Biochemist: The target is a TIGR04282 family arsenosugar biosynthesis glycosyltransferase from Flavobacteriales: MTLEKTNYKNLLLIFTRNPELGKAKTRLAKTVGNETALEIYKLLLQKTCKVAIKVNADKAVYYSVKIRENDIWDKKHFQKYQQKGNDLGIRMQHAFEEGFNLGYQKIIIIGSDLYDLTPEIIDDAFHQLDKNDVVIGPAKDGGYYLLGMKKLHLQVFKNKSWGTSSVRKDTLQDLTEKKVFLLEELNDVDVYEDIEHHPAFQKFLKK

The starting design is a 69-residue minibinder: MSETEAEFLYNAAMLGKAMARFLRRAKREGVNSEEKKEYVVERVRSYGSTAQDIVADFLEAEREERAKQ

Where does it sit?

Structural biologist: Its first two helices cover the target's loop residues Tyr115 and Asp116 and the neighbouring acidic helix bearing Glu120 and Asp124. All structures and binding outcomes here are computed predictions, not measurements. Each mutant is made from the best design so far, the baseline, and compared with it.

Biochemist: What does Arg25Leu do in the binder's helix 1?

Structural biologist: Arg25 forms a salt bridge with target Asp124 and rests against Phe181. The mutant ranks far worse, with no reliable placement. Leucine keeps some hydrophobic surface but probably lacks the charge and reach needed here.

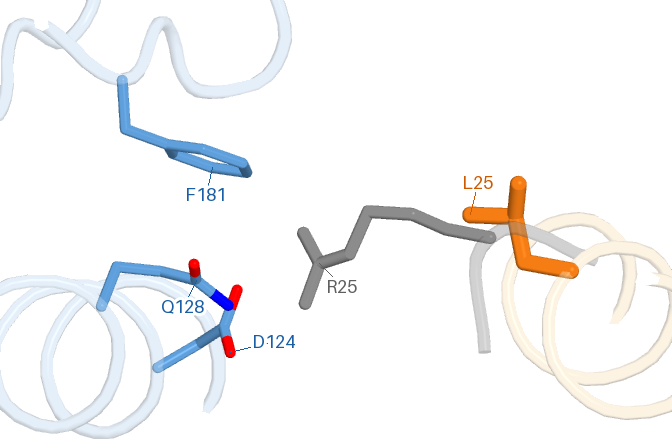
Arg25Leu overlaid near target Asp124, Gln128 and Phe181, with the old side chain gray, the new one orange and target residues blue. These views use one predicted model apiece and draw its polar contacts as dashes; only those that persist from model to model count as bonds in the text.

Biochemist: And Phe22Met, a turn away?

Structural biologist: Phe22 only grazes target Asp124. The modelled interaction gets weaker. Methionine finds no steady partner, and binder Arg25 leaves target Phe181, although binder Tyr10 gains packing against target Asp116. The ring may help position its neighbours.

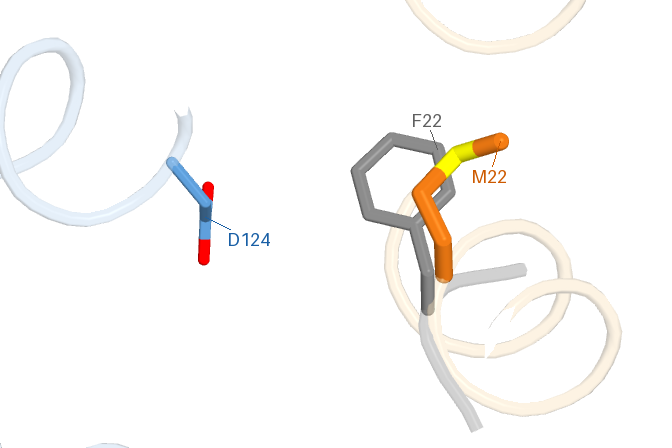
Phe22Met beside target Asp124.

Biochemist: What about Lys36Trp/Tyr39Asn in helix 2?

Structural biologist: Lys36 lies near a like charge, target Lys131, while Tyr39 hydrogen-bonds to target Asp124 and leans on His127. The pair is predicted to impair binding severely, leaving no dependable pose. Losing the tyrosine could outweigh any relief of repulsion, but the two effects cannot be separated.

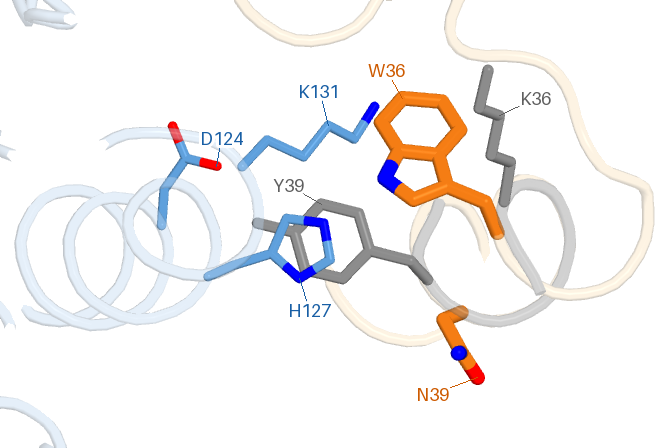
Lys36Trp/Tyr39Asn overlaid near target Asp124, His127 and Lys131.

Biochemist: Back in helix 1, how does Tyr10Glu/Glu29Lys fare?

Structural biologist: Tyr10 nestles against target Tyr115, His198 and Pro199, hydrogen-bonding to Asp116 and His198. Glu29 just brushes target Phe181. This mutant ranks far worse and cannot be placed with confidence. Trading a ring for an acid beside target Asp116 is the likelier cause, though either replacement could contribute.

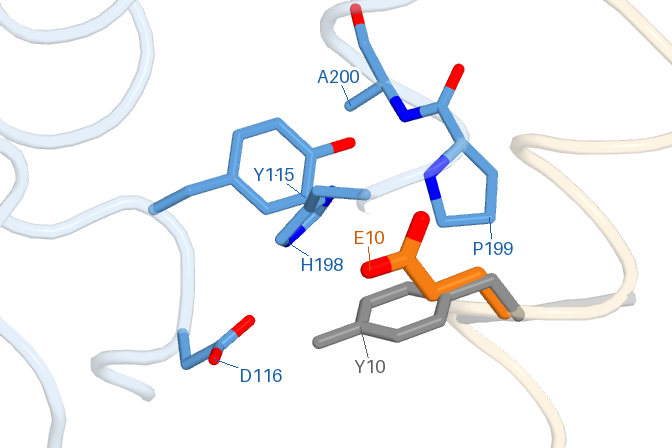
Tyr10Glu overlaid near target Tyr115, Asp116, His198 and Pro199.

Biochemist: And Thr50Trp?

Structural biologist: Thr50, in helix 2, hydrogen-bonds to target Glu120. Tryptophan ranks worse. It lies against target Thr118 and Pro119, and binder Glu3 reaches target Gln202, but the hydrogen bond goes, as does binder Arg25's contact with target Phe181. The added surface apparently does not repay those losses.

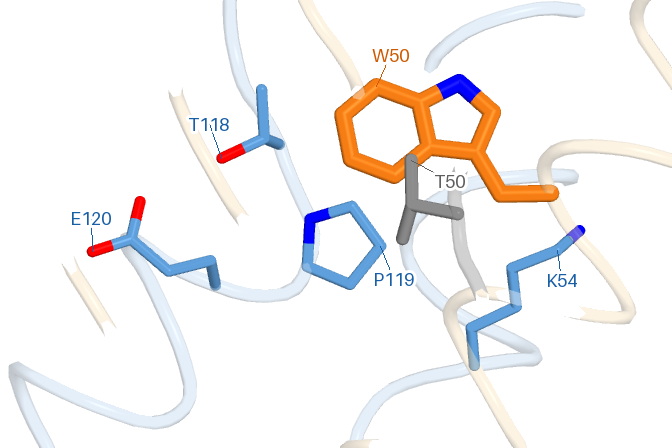
Thr50Trp among target Lys54, Thr118, Pro119 and Glu120.

Biochemist: What happens with Met14Ile?

Structural biologist: Met14, in helix 1, hardly reaches target Asp116. The modelled interaction gets stronger, and this mutant becomes the baseline. Binder Ile14 and Tyr10 both now pack against that aspartate. The branched, less flexible side chain probably fits the loop more snugly.

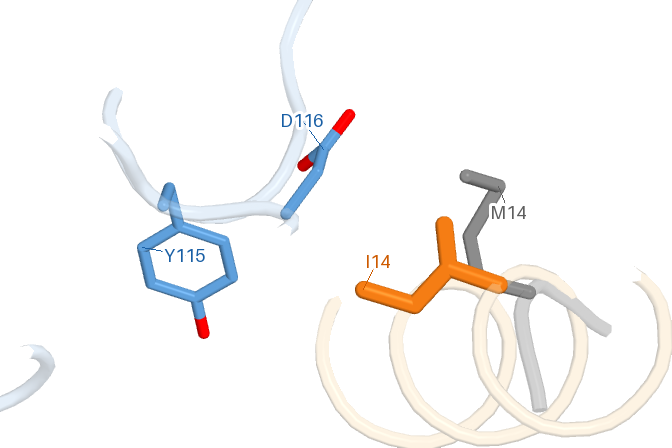
Met14Ile beside target Tyr115 and Asp116.

Biochemist: And Asp57Glu?

Structural biologist: Asp57, in helix 2, makes a salt bridge with target Lys50. The mutant ranks far worse, without a trustworthy pose. Glutamate keeps the charge and adds just one methylene, so the contacts do not explain such a large drop.

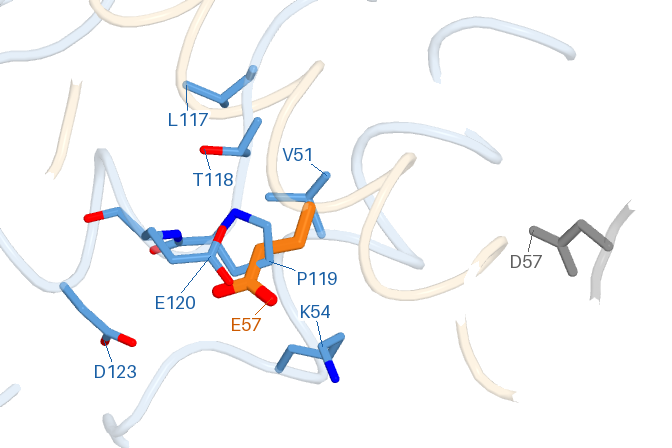
Asp57Glu overlaid with target Lys54, Pro119 and Glu120.

Biochemist: How about Asn11Val?

Structural biologist: Asn11, in helix 1, lies against target Tyr115 and hydrogen-bonds to it. The modelled interaction gets much weaker. Valine scarcely meets that tyrosine, and binder Tyr10 loses its packing there too. A side chain unable to hydrogen-bond may hold this loop poorly.

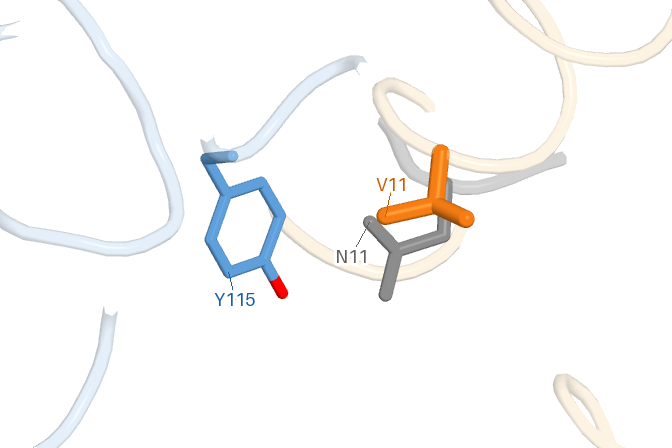
Asn11Val beside target Tyr115.

Biochemist: And Asn11Asp, at that same contact with target Tyr115?

Structural biologist: It is predicted to impair binding greatly, and no convincing complex emerges. Aspartate adds a charge but has asparagine's size and can still accept a hydrogen bond, so the cause is unclear.

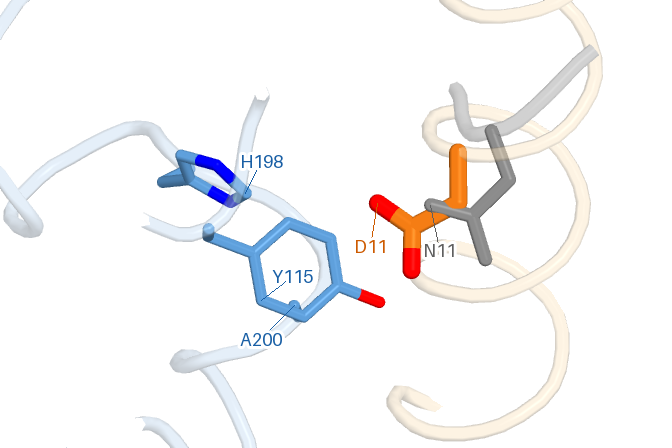
Asn11Asp overlaid near target Tyr115, His198 and Ala200.

Biochemist: What does Thr50Asp do?

Structural biologist: It replaces the threonine that hydrogen-bonds to target Glu120, and ranks far worse. The binder's position becomes uncertain, plausibly because two negative charges would now face each other.

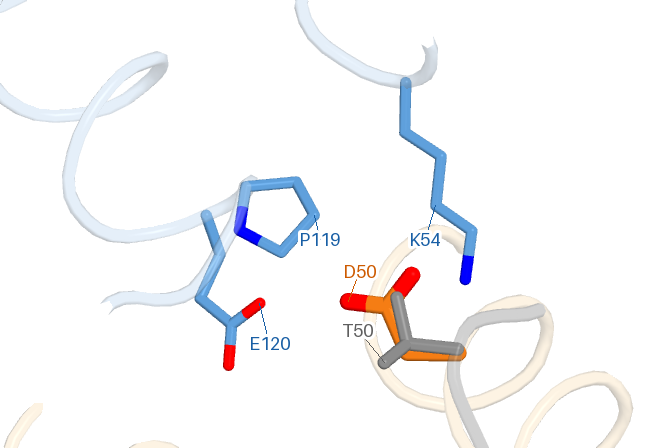
Thr50Asp overlaid near target Lys54, Pro119 and Glu120.

Biochemist: And next door, Ala51Ser?

Structural biologist: Ala51 has no lasting contact with the target. The mutant ranks far worse. Serine has none either, yet the binder adopts a different pose. Serine favors helices less than alanine, so an effect on the fold is possible, but the contacts offer no explanation.

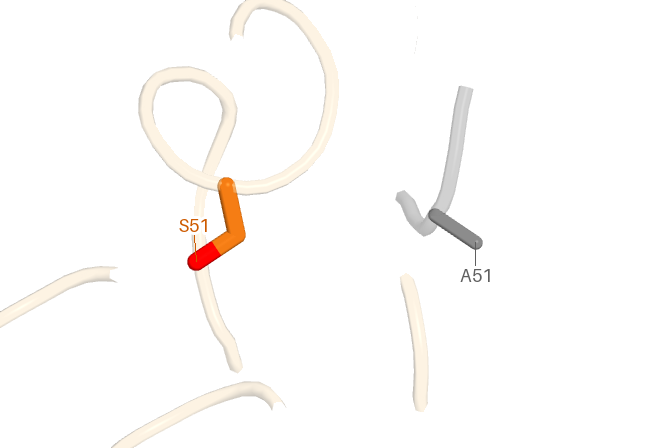
Ala51Ser, with the old binder superimposed on the mutant and no target residues drawn.

Biochemist: What about Asn11Asp/Phe58Tyr?

Structural biologist: Asn11 has its hydrogen bond and packing with target Tyr115, while Phe58, in helix 2, has no steady target partner. Together the replacements are predicted to improve binding, and both enter the baseline. Asp11 keeps both contacts, binder Leu15 gains one with target Thr118, and binder Glu3 loses a salt bridge to target Lys206. Since Asn11Asp alone ranks far worse on the same baseline, Tyr58 makes the difference, perhaps by adjusting the binder's helices. Its effect without Asp11 is unknown.

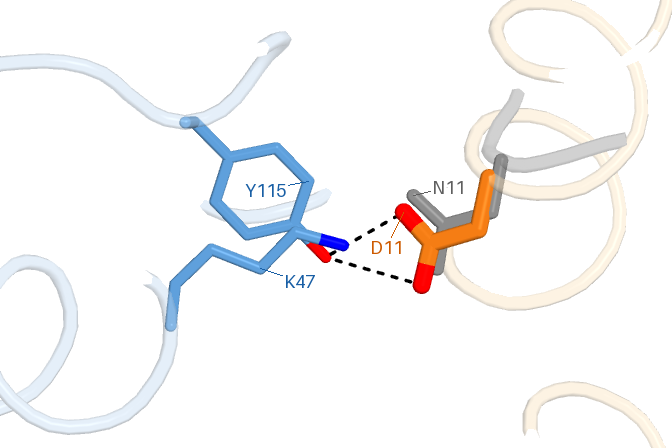
Asn11Asp with target Lys47 and Tyr115.

Biochemist: How does Arg43Met/Asp57Leu fare?

Structural biologist: These helix 2 residues form salt bridges with target Asp123 and Lys50, respectively. The modelled interaction gets far weaker, with no reliable arrangement. Hydrophobic side chains cannot replace either charge pair, which probably matters, though neither loss is isolated.

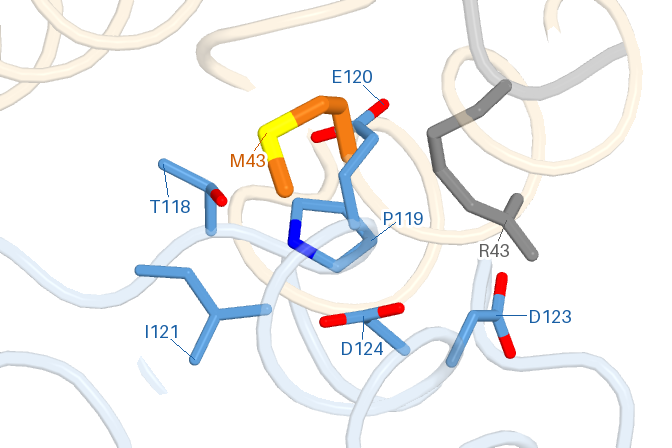
Arg43Met overlaid near target Glu120, Asp123 and Asp124.

Biochemist: And Ala18Glu/Phe22Leu in helix 1?

Structural biologist: Ala18 lightly touches target Thr118 and Ile121, and Phe22 skims target Asp124. The mutant ranks far worse and has no credible pose. Glutamate may be repelled by this acidic surface, losing the ring may hurt, or both.

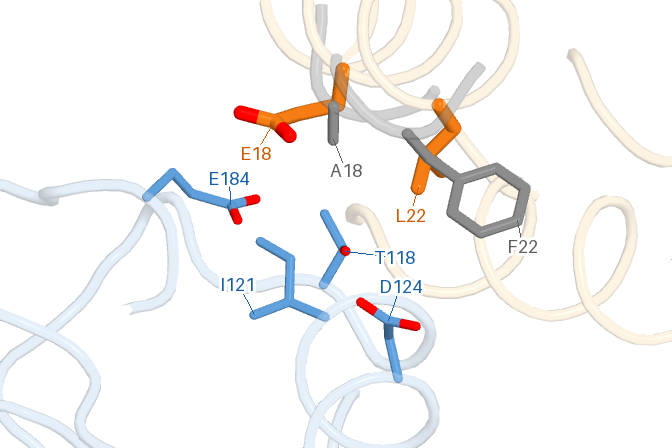
Ala18Glu/Phe22Leu overlaid near target Thr118, Ile121, Asp124 and Glu184.

Biochemist: What does Asp57Glu do on the current baseline?

Structural biologist: Asp57 still pairs with target Lys50. This time the mutant ranks about the same, so aspartate stays. Glutamate keeps the bridge, and binder Glu3 regains its own with target Lys206. Tolerance for the longer acid seems to depend on the background, which now includes Asn11Asp/Phe58Tyr.

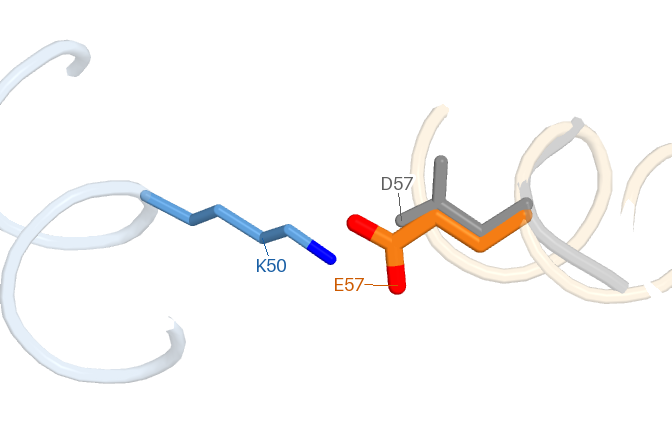
Asp57Glu beside target Lys50.

Biochemist: And Ala18His?

Structural biologist: Alanine makes only glancing contact with target Thr118 and Ile121. Histidine ranks better and joins the baseline. It packs against both and hydrogen-bonds to the backbone of target Asp116. The ring likely fills spare room while supplying a polar partner for the loop.

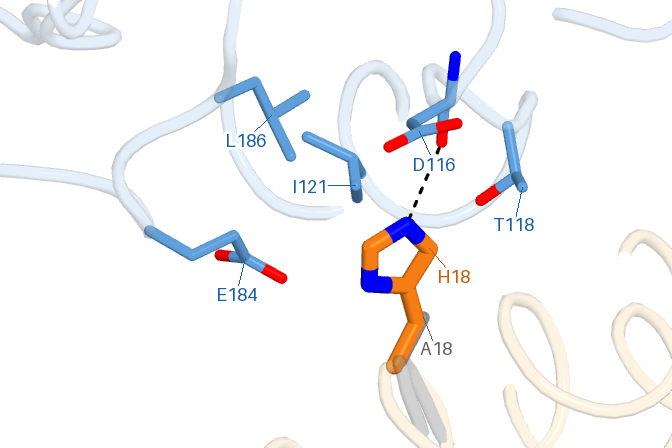
Ala18His among target Asp116, Thr118 and Ile121.

Biochemist: What about His18Tyr, exchanging the ring that makes those contacts?

Structural biologist: That is predicted to impair binding. Tyrosine keeps them and also reaches target Leu186, but binder Ile14 loses its packing against target Asp116, and binder Leu15 against target Thr118. The longer side chain may push this stretch of helix away.

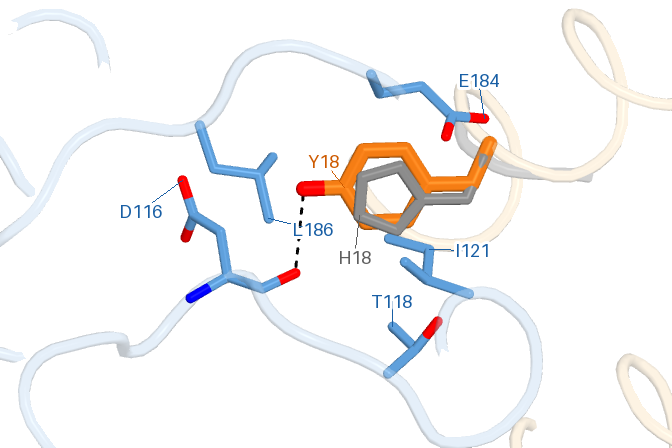
His18Tyr among target Asp116, Thr118, Ile121 and Leu186.

Biochemist: Which design comes out best overall?

Structural biologist: The one carrying Asn11Asp/Met14Ile/Ala18His/Phe58Tyr, which ranks far better than the start and has a confidently predicted interface: MSETEAEFLYDAAILGKHMARFLRRAKREGVNSEEKKEYVVERVRSYGSTAQDIVADYLEAEREERAKQ

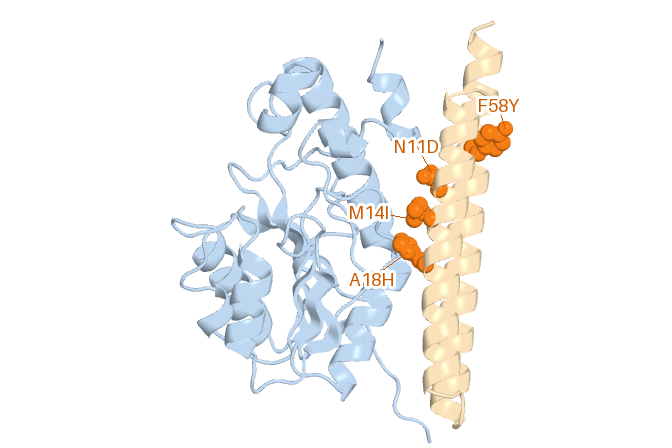
The final complex, with the target pale blue, the binder pale orange and side chains that differ from the start as orange spheres.

Biochemist: So what does this target want from a binder?

Structural biologist: On helix 1, the predictions favor a close fit to the target's Tyr115 to Thr118 loop: aromatic, hydrogen-bonding Tyr10, hydrophobic Ile14 and Leu15, and a compact polar ring at His18. Position 11 suits a small hydrogen-bonding residue, with aspartate favored only alongside Tyr58.

Elsewhere they favor complementary charges and hydroxyls. Binder Arg21, Arg25 and Arg43 meet target Glu184, Asp124 and Asp123, while binder Asp53 and Asp57 meet target Lys54 and Lys50. Binder Tyr39 hydrogen-bonds to target Asp124, and binder Ser46 and Thr50 to target Glu120, though several of these positions are never varied alone.

The predictions argue against acids facing the acidic patch, hydrophobic replacements for salt bridges, and bulk that gains one contact at the cost of others. They also favor keeping binder Phe22 and Ala51, since having little contact with the target does not make a position free to change.